# Substitutions in a minibinder against a polyketide synthase carrier domain

Target, the carrier domain of highly reducing polyketide synthase 2 from *Gibberella zeae*: SDARERQQVVIRAIAAKLARAMSISPDDVEPSKPLSSYGVDSLMAVELRNWINKEFSSTVAVFDIIGSVSIAGVAEVVEARS

Starting minibinder, 78 residues: SEEELARSILEFFRRHRRAIERRADPGNPRAIEVLAKLDFLEALLESGEVIPGLEEYLNEFQSAGQEARSLVAELARQ

Computed backbone of the complex, before any changes:
Amino acid sequence: SDARERQQVVIRAIAAKLARAMSISPDDVEPSKPLSSYGVDSLMAVELRNWINKEFSSTVAVFDIIGSVSIAGVAEVVEARS
Amino acid sequence: SEEELARSILEFFRRHRRAIERRADPGNPRAIEVLAKLDFLEALLESGEVIPGLEEYLNEFQSAGQEARSLVAELARQ
Repeated sequence: SDARERQQVVIRAIAAKLARAMSISPDDVEPSKPLSSYGVDSLMAVELRNWINKEFSSTVAVFDIIGSVSIAGVAEVVEARS
Repeated sequence: SEEELARSILEFFRRHRRAIERRADPGNPRAIEVLAKLDFLEALLESGEVIPGLEEYLNEFQSAGQEARSLVAELARQ
């Protein structure tokens, strides 16, 4: 569906940003793995939240990104909060 | 929780302060400035006064964190 396609675009964009920020290959980023598994710390999560809200005109909170959430989970929040 | 987030940020600042102290010459003016900022922000976090309303401080913490991260990376390269 169009909604699923849009979500995949969001997922890919977030994965690419994460790969650049963490200096890893985009091919090594799995959307279902927790962000913490890539070494995302609290201040990186703030940076990522700010980038996401600017990029997608969304209102994601830092708490939506912290913990065991995955890129796919964050993309769901972005869709819900934009 | 805000308490967990604040503790995580404090740990980040402590780690980077230690890395800067270990690597920078004592008179390095950028290091002196960054270390003074980290000392202030660490004290603010340790006081607990920011926890109700941590969101208001997150951009300032992130900006200081970027400065500290950048300086550590610079010092590692010589």

The target site is mostly helical. It combines nonpolar residues (Leu43, Met44, Val46, Val62, Phe63) with polar ones (Ser42, Glu47, Arg49, Asn50), while loops supply Asp41, Ile66 and Gly67. The binder meets it with helices 1 and 3.

All structures and binding outcomes here are computed, not measured. Each candidate is compared with the parent, the best design so far, and a substitution is carried forward only where stated.

## 1. p.Glu2Ser

Binder Glu2, in helix 1, rests against target Phe63. Seemingly, the candidate's predicted affinity is lower than the parent's. No reliable pose emerges; serine may be too short to cover the aromatic ring.

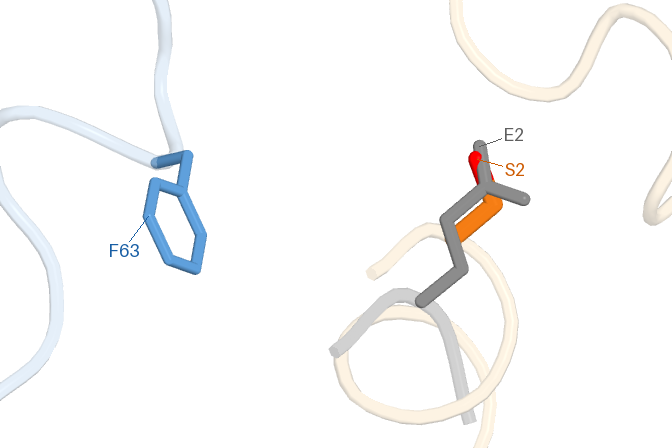
p.Glu2Ser near target Phe63, with the old side chain gray, the new one orange and target residues blue. Dashes in these pictures mark polar contacts in a single prediction; the text follows the consensus of the predictions, so the two can differ.

## 2. p.Arg69Ala

Binder Arg69, in helix 3, forms a salt bridge with target Asp41. With alanine, interaction is predicted to be strongly disfavoured. The complex cannot be placed with confidence, plausibly because the charge pair is gone.

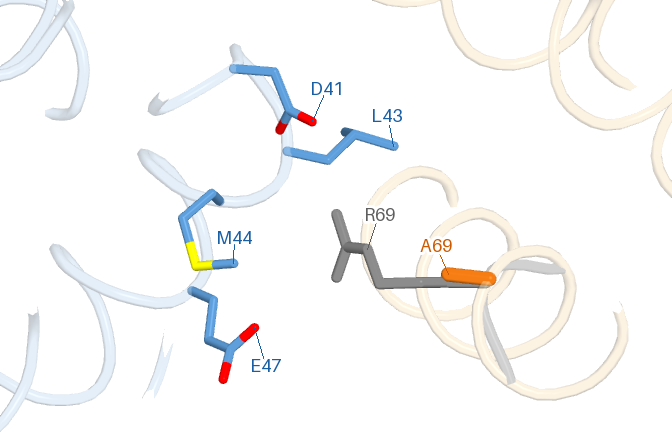
p.Arg69Ala overlaid on the parent's pose, with target Asp41, Leu43, Met44 and Glu47.

## 3. p.Phe40Ala

Binder Phe40, in helix 2, has no consistent target contact. The computed outcome is positive for binding, and this candidate becomes the parent. Alanine makes no steady contact either, so the contacts do not explain the gain.

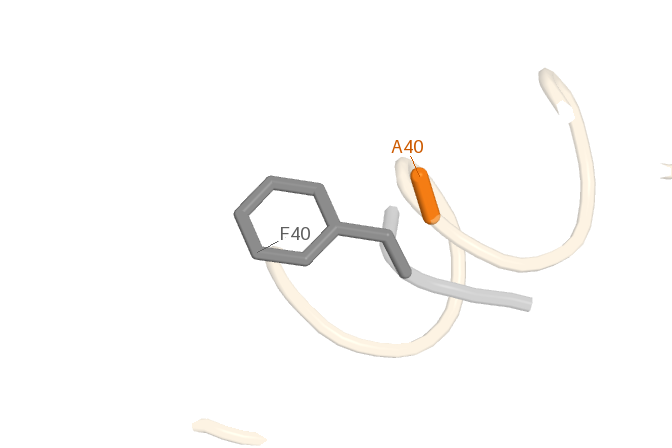
p.Phe40Ala, with no target residue close enough to draw.

## 4. p.Leu5Lys

Binder Leu5, in helix 1, lies against target Phe63. Next to the parent, the candidate is predicted to bind far worse. Its pose is uncertain, and a charged amine probably suits this nonpolar patch poorly.

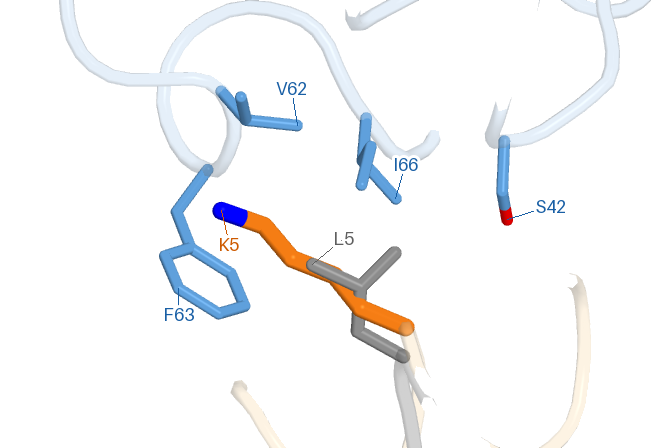
p.Leu5Lys overlaid on the parent's pose, with target Ser42, Val62, Phe63 and Ile66.

## 5. p.Asp39Tyr

Binder Asp39, in helix 2, makes no lasting contact with the target. With tyrosine, the modelled binder grips the target worse. The new ring finds no steady partner on the target, leaving the loss unexplained.

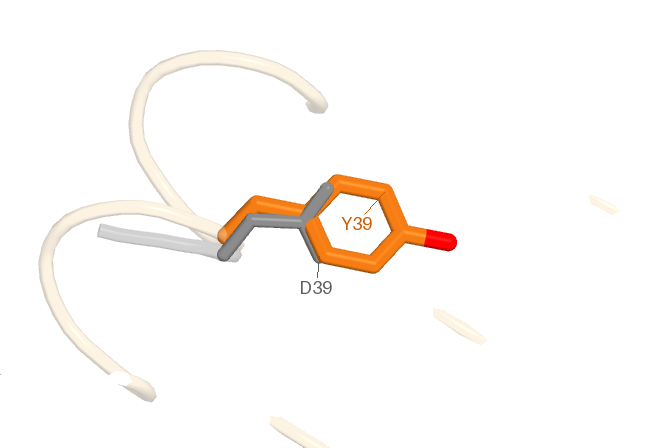
p.Asp39Tyr, with no target residue within drawing range.

## 6. p.Arg69Lys

Lysine keeps the positive charge with which binder Arg69 pairs with target Asp41. Predicted affinity is far lower than the parent's. Lysine only grazes target Asp41 and Met44, suggesting that arginine's reach and forked guanidinium group matter beyond charge alone.

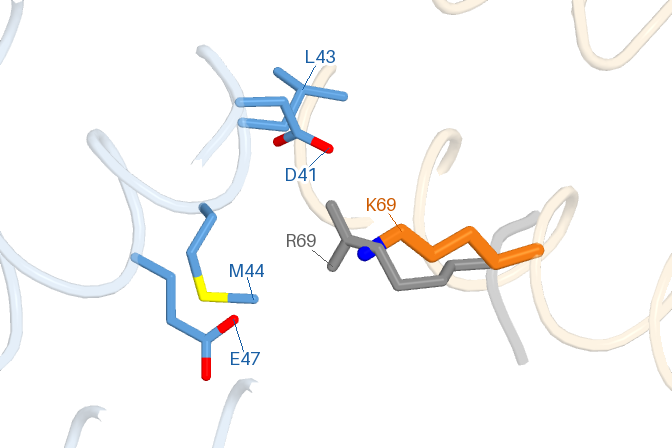
p.Arg69Lys beside target Asp41, Leu43, Met44 and Glu47.

## 7. p.Arg69Ser

A small, polar serine replaces binder Arg69, the partner of target Asp41. Interaction is expected to be strongly disfavoured. No dependable pose results; like alanine and lysine, serine apparently cannot reproduce arginine's salt bridge.

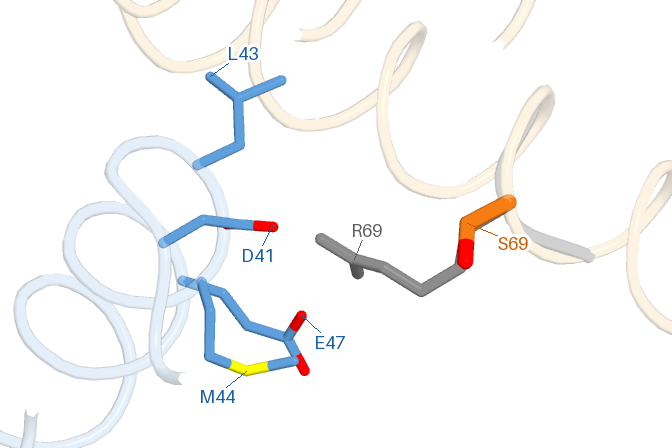
p.Arg69Ser overlaid on the parent's pose, with target Asp41, Leu43, Met44 and Glu47.

## 8. p.Leu58Ala

Binder Leu58, in helix 3, sits against target Val46. The computed outcome is strongly negative for binding. The binder's placement is unresolved, and a lone methyl group probably leaves a gap in the hydrophobic contact.

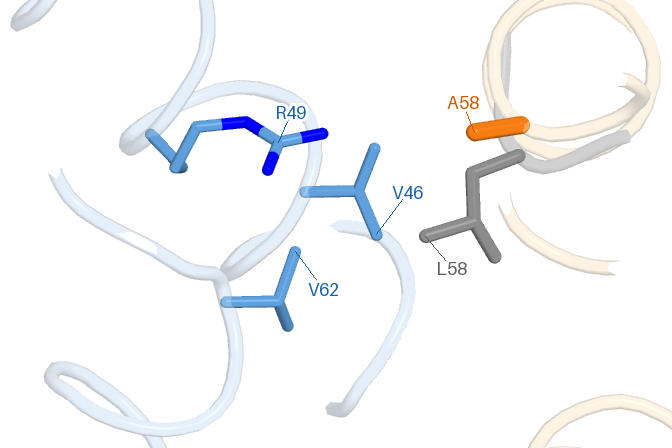
p.Leu58Ala overlaid on the parent's pose, with target Val46, Arg49 and Val62.

## 9. p.Leu5Val

Binder Leu5, which touches target Phe63, becomes shorter but stays nonpolar. The candidate is predicted to bind worse than the parent. Valine loses Phe63 and only brushes target Ser42 and Ile66. Together with the larger penalty for lysine, this suggests that both reach and hydrophobicity count.

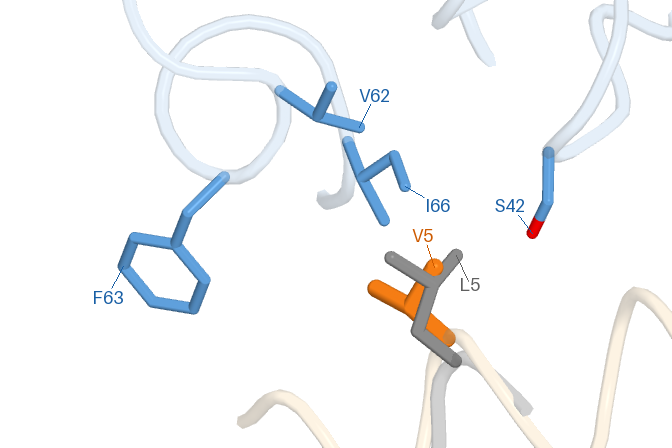
p.Leu5Val among target Ser42, Val62, Phe63 and Ile66.

## 10. p.Leu58Val

A β-branched valine replaces binder Leu58 against target Val46. With it, the modelled grip is much weaker. No trustworthy pose is found. Nonpolar character alone seems insufficient, perhaps because valine is shorter and less suited to a helix.

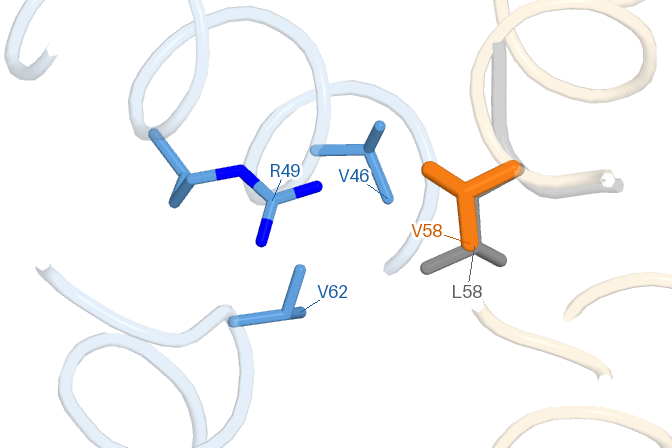
p.Leu58Val overlaid on the parent's pose, with target Val46, Arg49 and Val62.

## 11. p.Phe12His

Binder Phe12, in helix 1, lies across target Asp41 and Leu43. Predicted affinity is lower than the parent's. Histidine keeps the Leu43 contact and hydrogen-bonds to Asp41, but binder Arg69 loses its salt bridge to that aspartate. The new bond may be a poor trade for the charge pair.

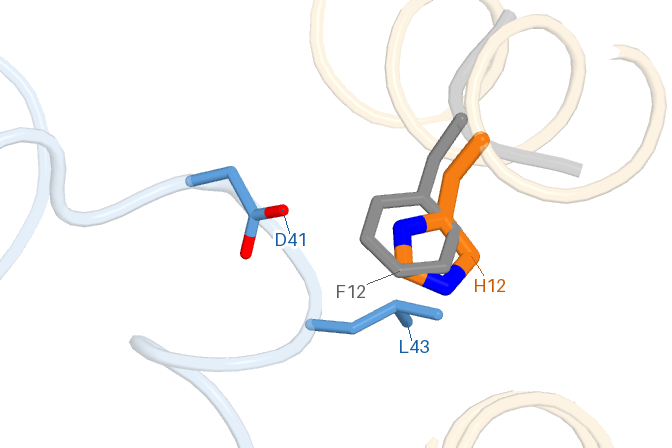
p.Phe12His beside target Asp41 and Leu43.

## 12. p.Tyr57Phe

Binder Tyr57, in helix 3, has no persistent target contact, and the substitution removes only its hydroxyl. Interaction is predicted to be strongly favoured, making p.Phe40Ala/p.Tyr57Phe the parent.

Phe57 has no steady target contact either, but the interface shifts elsewhere. Binder Arg15 gains a salt bridge to target Asp41, and binder Phe61 gains contact with target Ser42. The hydrogen bond between binder Ser8 and Ser42 now involves the backbone, while binder Ile9 and Phe13 release target Leu43. In this parent, binder Arg69 pairs with target Glu47. Losing the hydroxyl may let the helices settle differently, improving the fit indirectly.

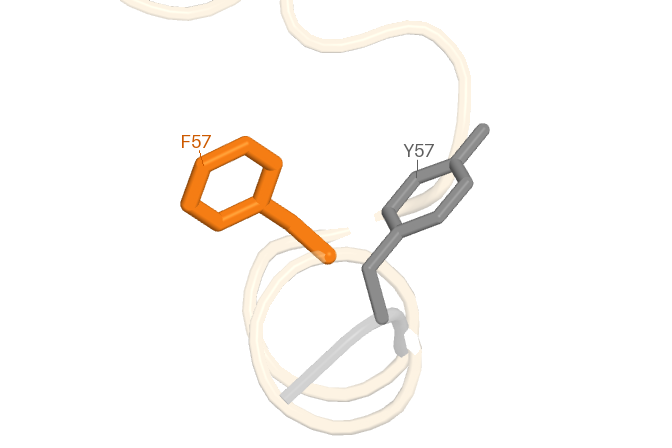
p.Tyr57Phe, with no target residue near enough to show.

## 13. p.Leu58Tyr

In the new parent, binder Leu58 contacts target Val62. The candidate is predicted to bind far worse. Tyrosine touches both target Val46 and Val62, so lost contact does not explain the result. Given the alanine and valine outcomes, the position probably needs leucine's particular size and shape.

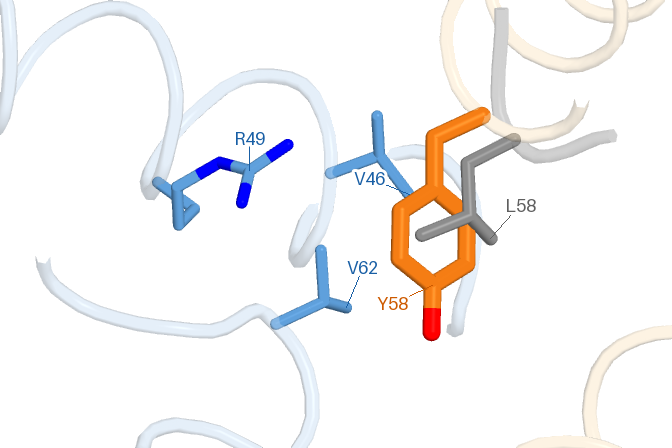
p.Leu58Tyr beside target Val46, Arg49 and Val62.

## 14. p.Gln62Met

Binder Gln62, in helix 3, lies against target Leu43, Val46 and Glu47 and hydrogen-bonds to Asn50. With methionine, the modelled grip is about the same, and the parent stays. The packing survives without the hydrogen bond, suggesting that the bond is dispensable or offset by greater hydrophobicity.

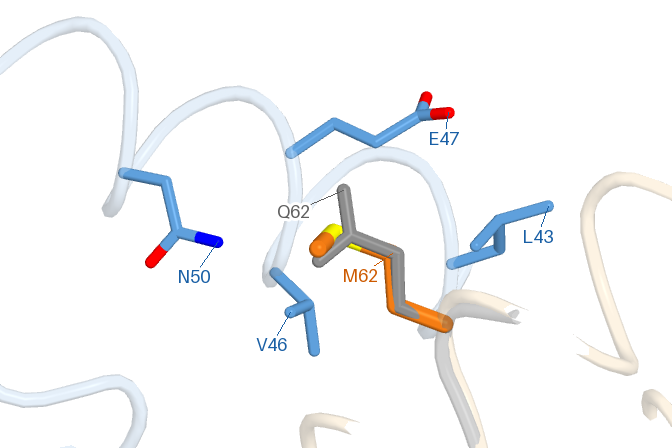
p.Gln62Met among target Leu43, Val46, Glu47 and Asn50.

## 15. p.Phe12His

This substitution recurs in the parent carrying p.Tyr57Phe, where binder Phe12 still touches target Asp41 and Leu43. Predicted affinity is far lower, and this time no pose is convincing. Both backgrounds appear to prefer the nonpolar ring, and the shifted interface may tolerate histidine less.

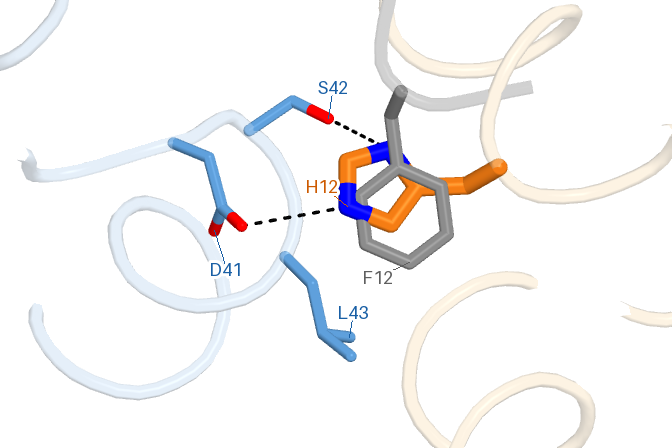
p.Phe12His beside target Asp41, Ser42 and Leu43.

## 16. p.Phe61Leu

Binder Phe61, in helix 3, spans target Ser42, Leu43 and Val46. With leucine, interaction is expected to be strongly disfavoured. The binding geometry is uncertain; leucine probably cannot cover the surface that the broad, flat ring does.

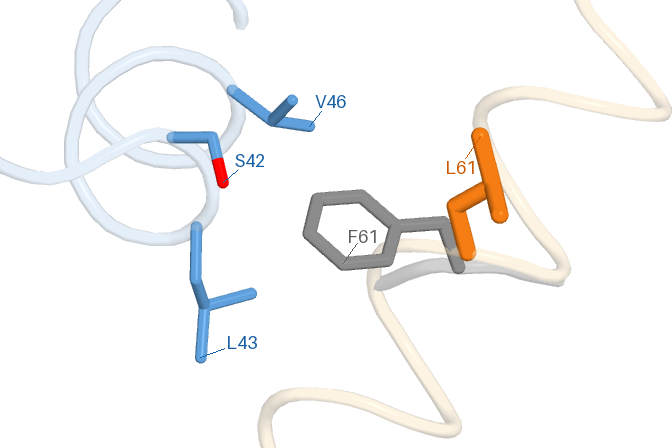
p.Phe61Leu overlaid on the parent's pose, with target Ser42, Leu43 and Val46.

## 17. p.Glu4Gln

Binder Glu4, in helix 1, lightly touches target Ile66 and Gly67. The computed outcome is essentially flat for binding, and the parent is kept. Glutamine just brushes Ile66, so the charge at this edge seems to matter little.

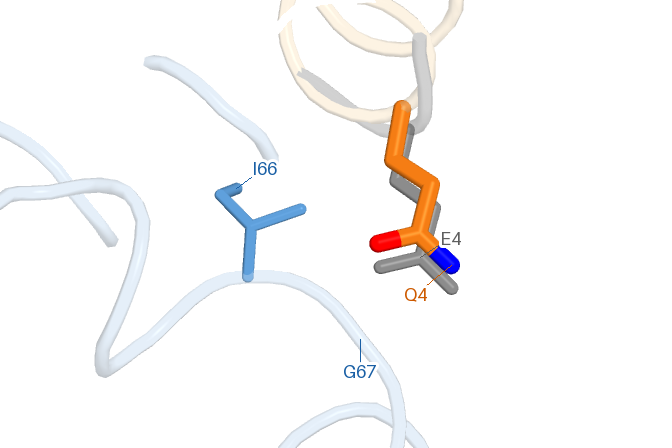
p.Glu4Gln near target Ile66 and Gly67.

## 18. p.Ile32Lys

Binder Ile32, in helix 2, has no stable target contact. The candidate is predicted to bind about as well as the parent, which is retained. Lysine likewise makes no steady contact, presumably why its charge is tolerated.

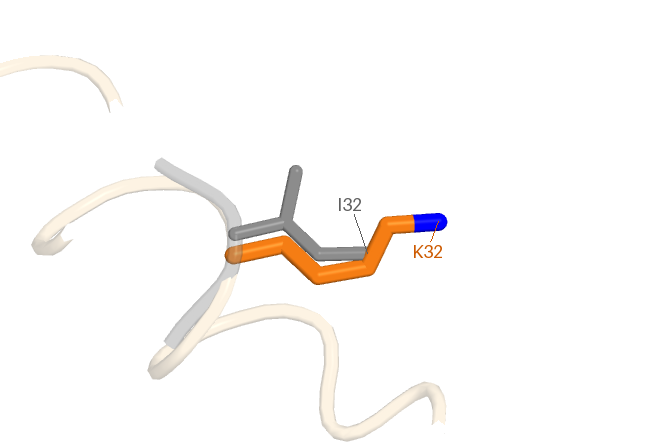
p.Ile32Lys, with no target residue close enough to appear.

## The final design and what the target favours

The best design overall is p.Phe40Ala/p.Tyr57Phe, predicted to bind far better than the start, with a confidently modelled interface.

Final sequence: SEEELARSILEFFRRHRRAIERRADPGNPRAIEVLAKLDALEALLESGEVIPGLEEFLNEFQSAGQEARSLVAELARQ

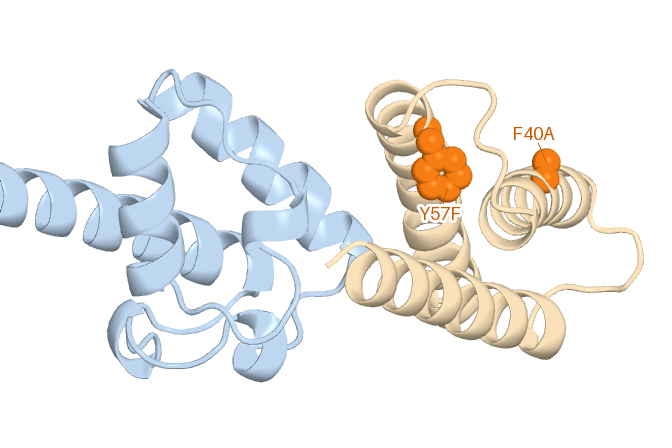
The final complex, with the target pale blue, the binder pale orange and the p.Phe40Ala/p.Tyr57Phe side chains as orange spheres.

The predictions favour closely fitted nonpolar side chains on binder helices 1 and 3. Leucine suits position 5, against target Phe63 and Ile66, and position 58, against target Val62. Phenylalanine suits positions 12 and 61, both beside target Leu43. Around this core, arginine is favoured at binder position 69, where it can reach a target carboxylate, and glutamate is preferred to serine at position 2. Binder Arg15 and Glu55 add salt bridges to target Asp41 and Arg49, respectively, though neither is tested by substitution.

The predictions argue against shortening these leucines, adding charge at position 5, placing tyrosine at 58, histidine at 12 or leucine at 61, and treating lysine as equivalent to Arg69. Methionine at 62, glutamine at 4 and lysine at 32 are tolerated. Binder positions without steady target contact also matter: predicted binding improves with alanine at 40 and especially phenylalanine at 57, but declines with tyrosine at 39.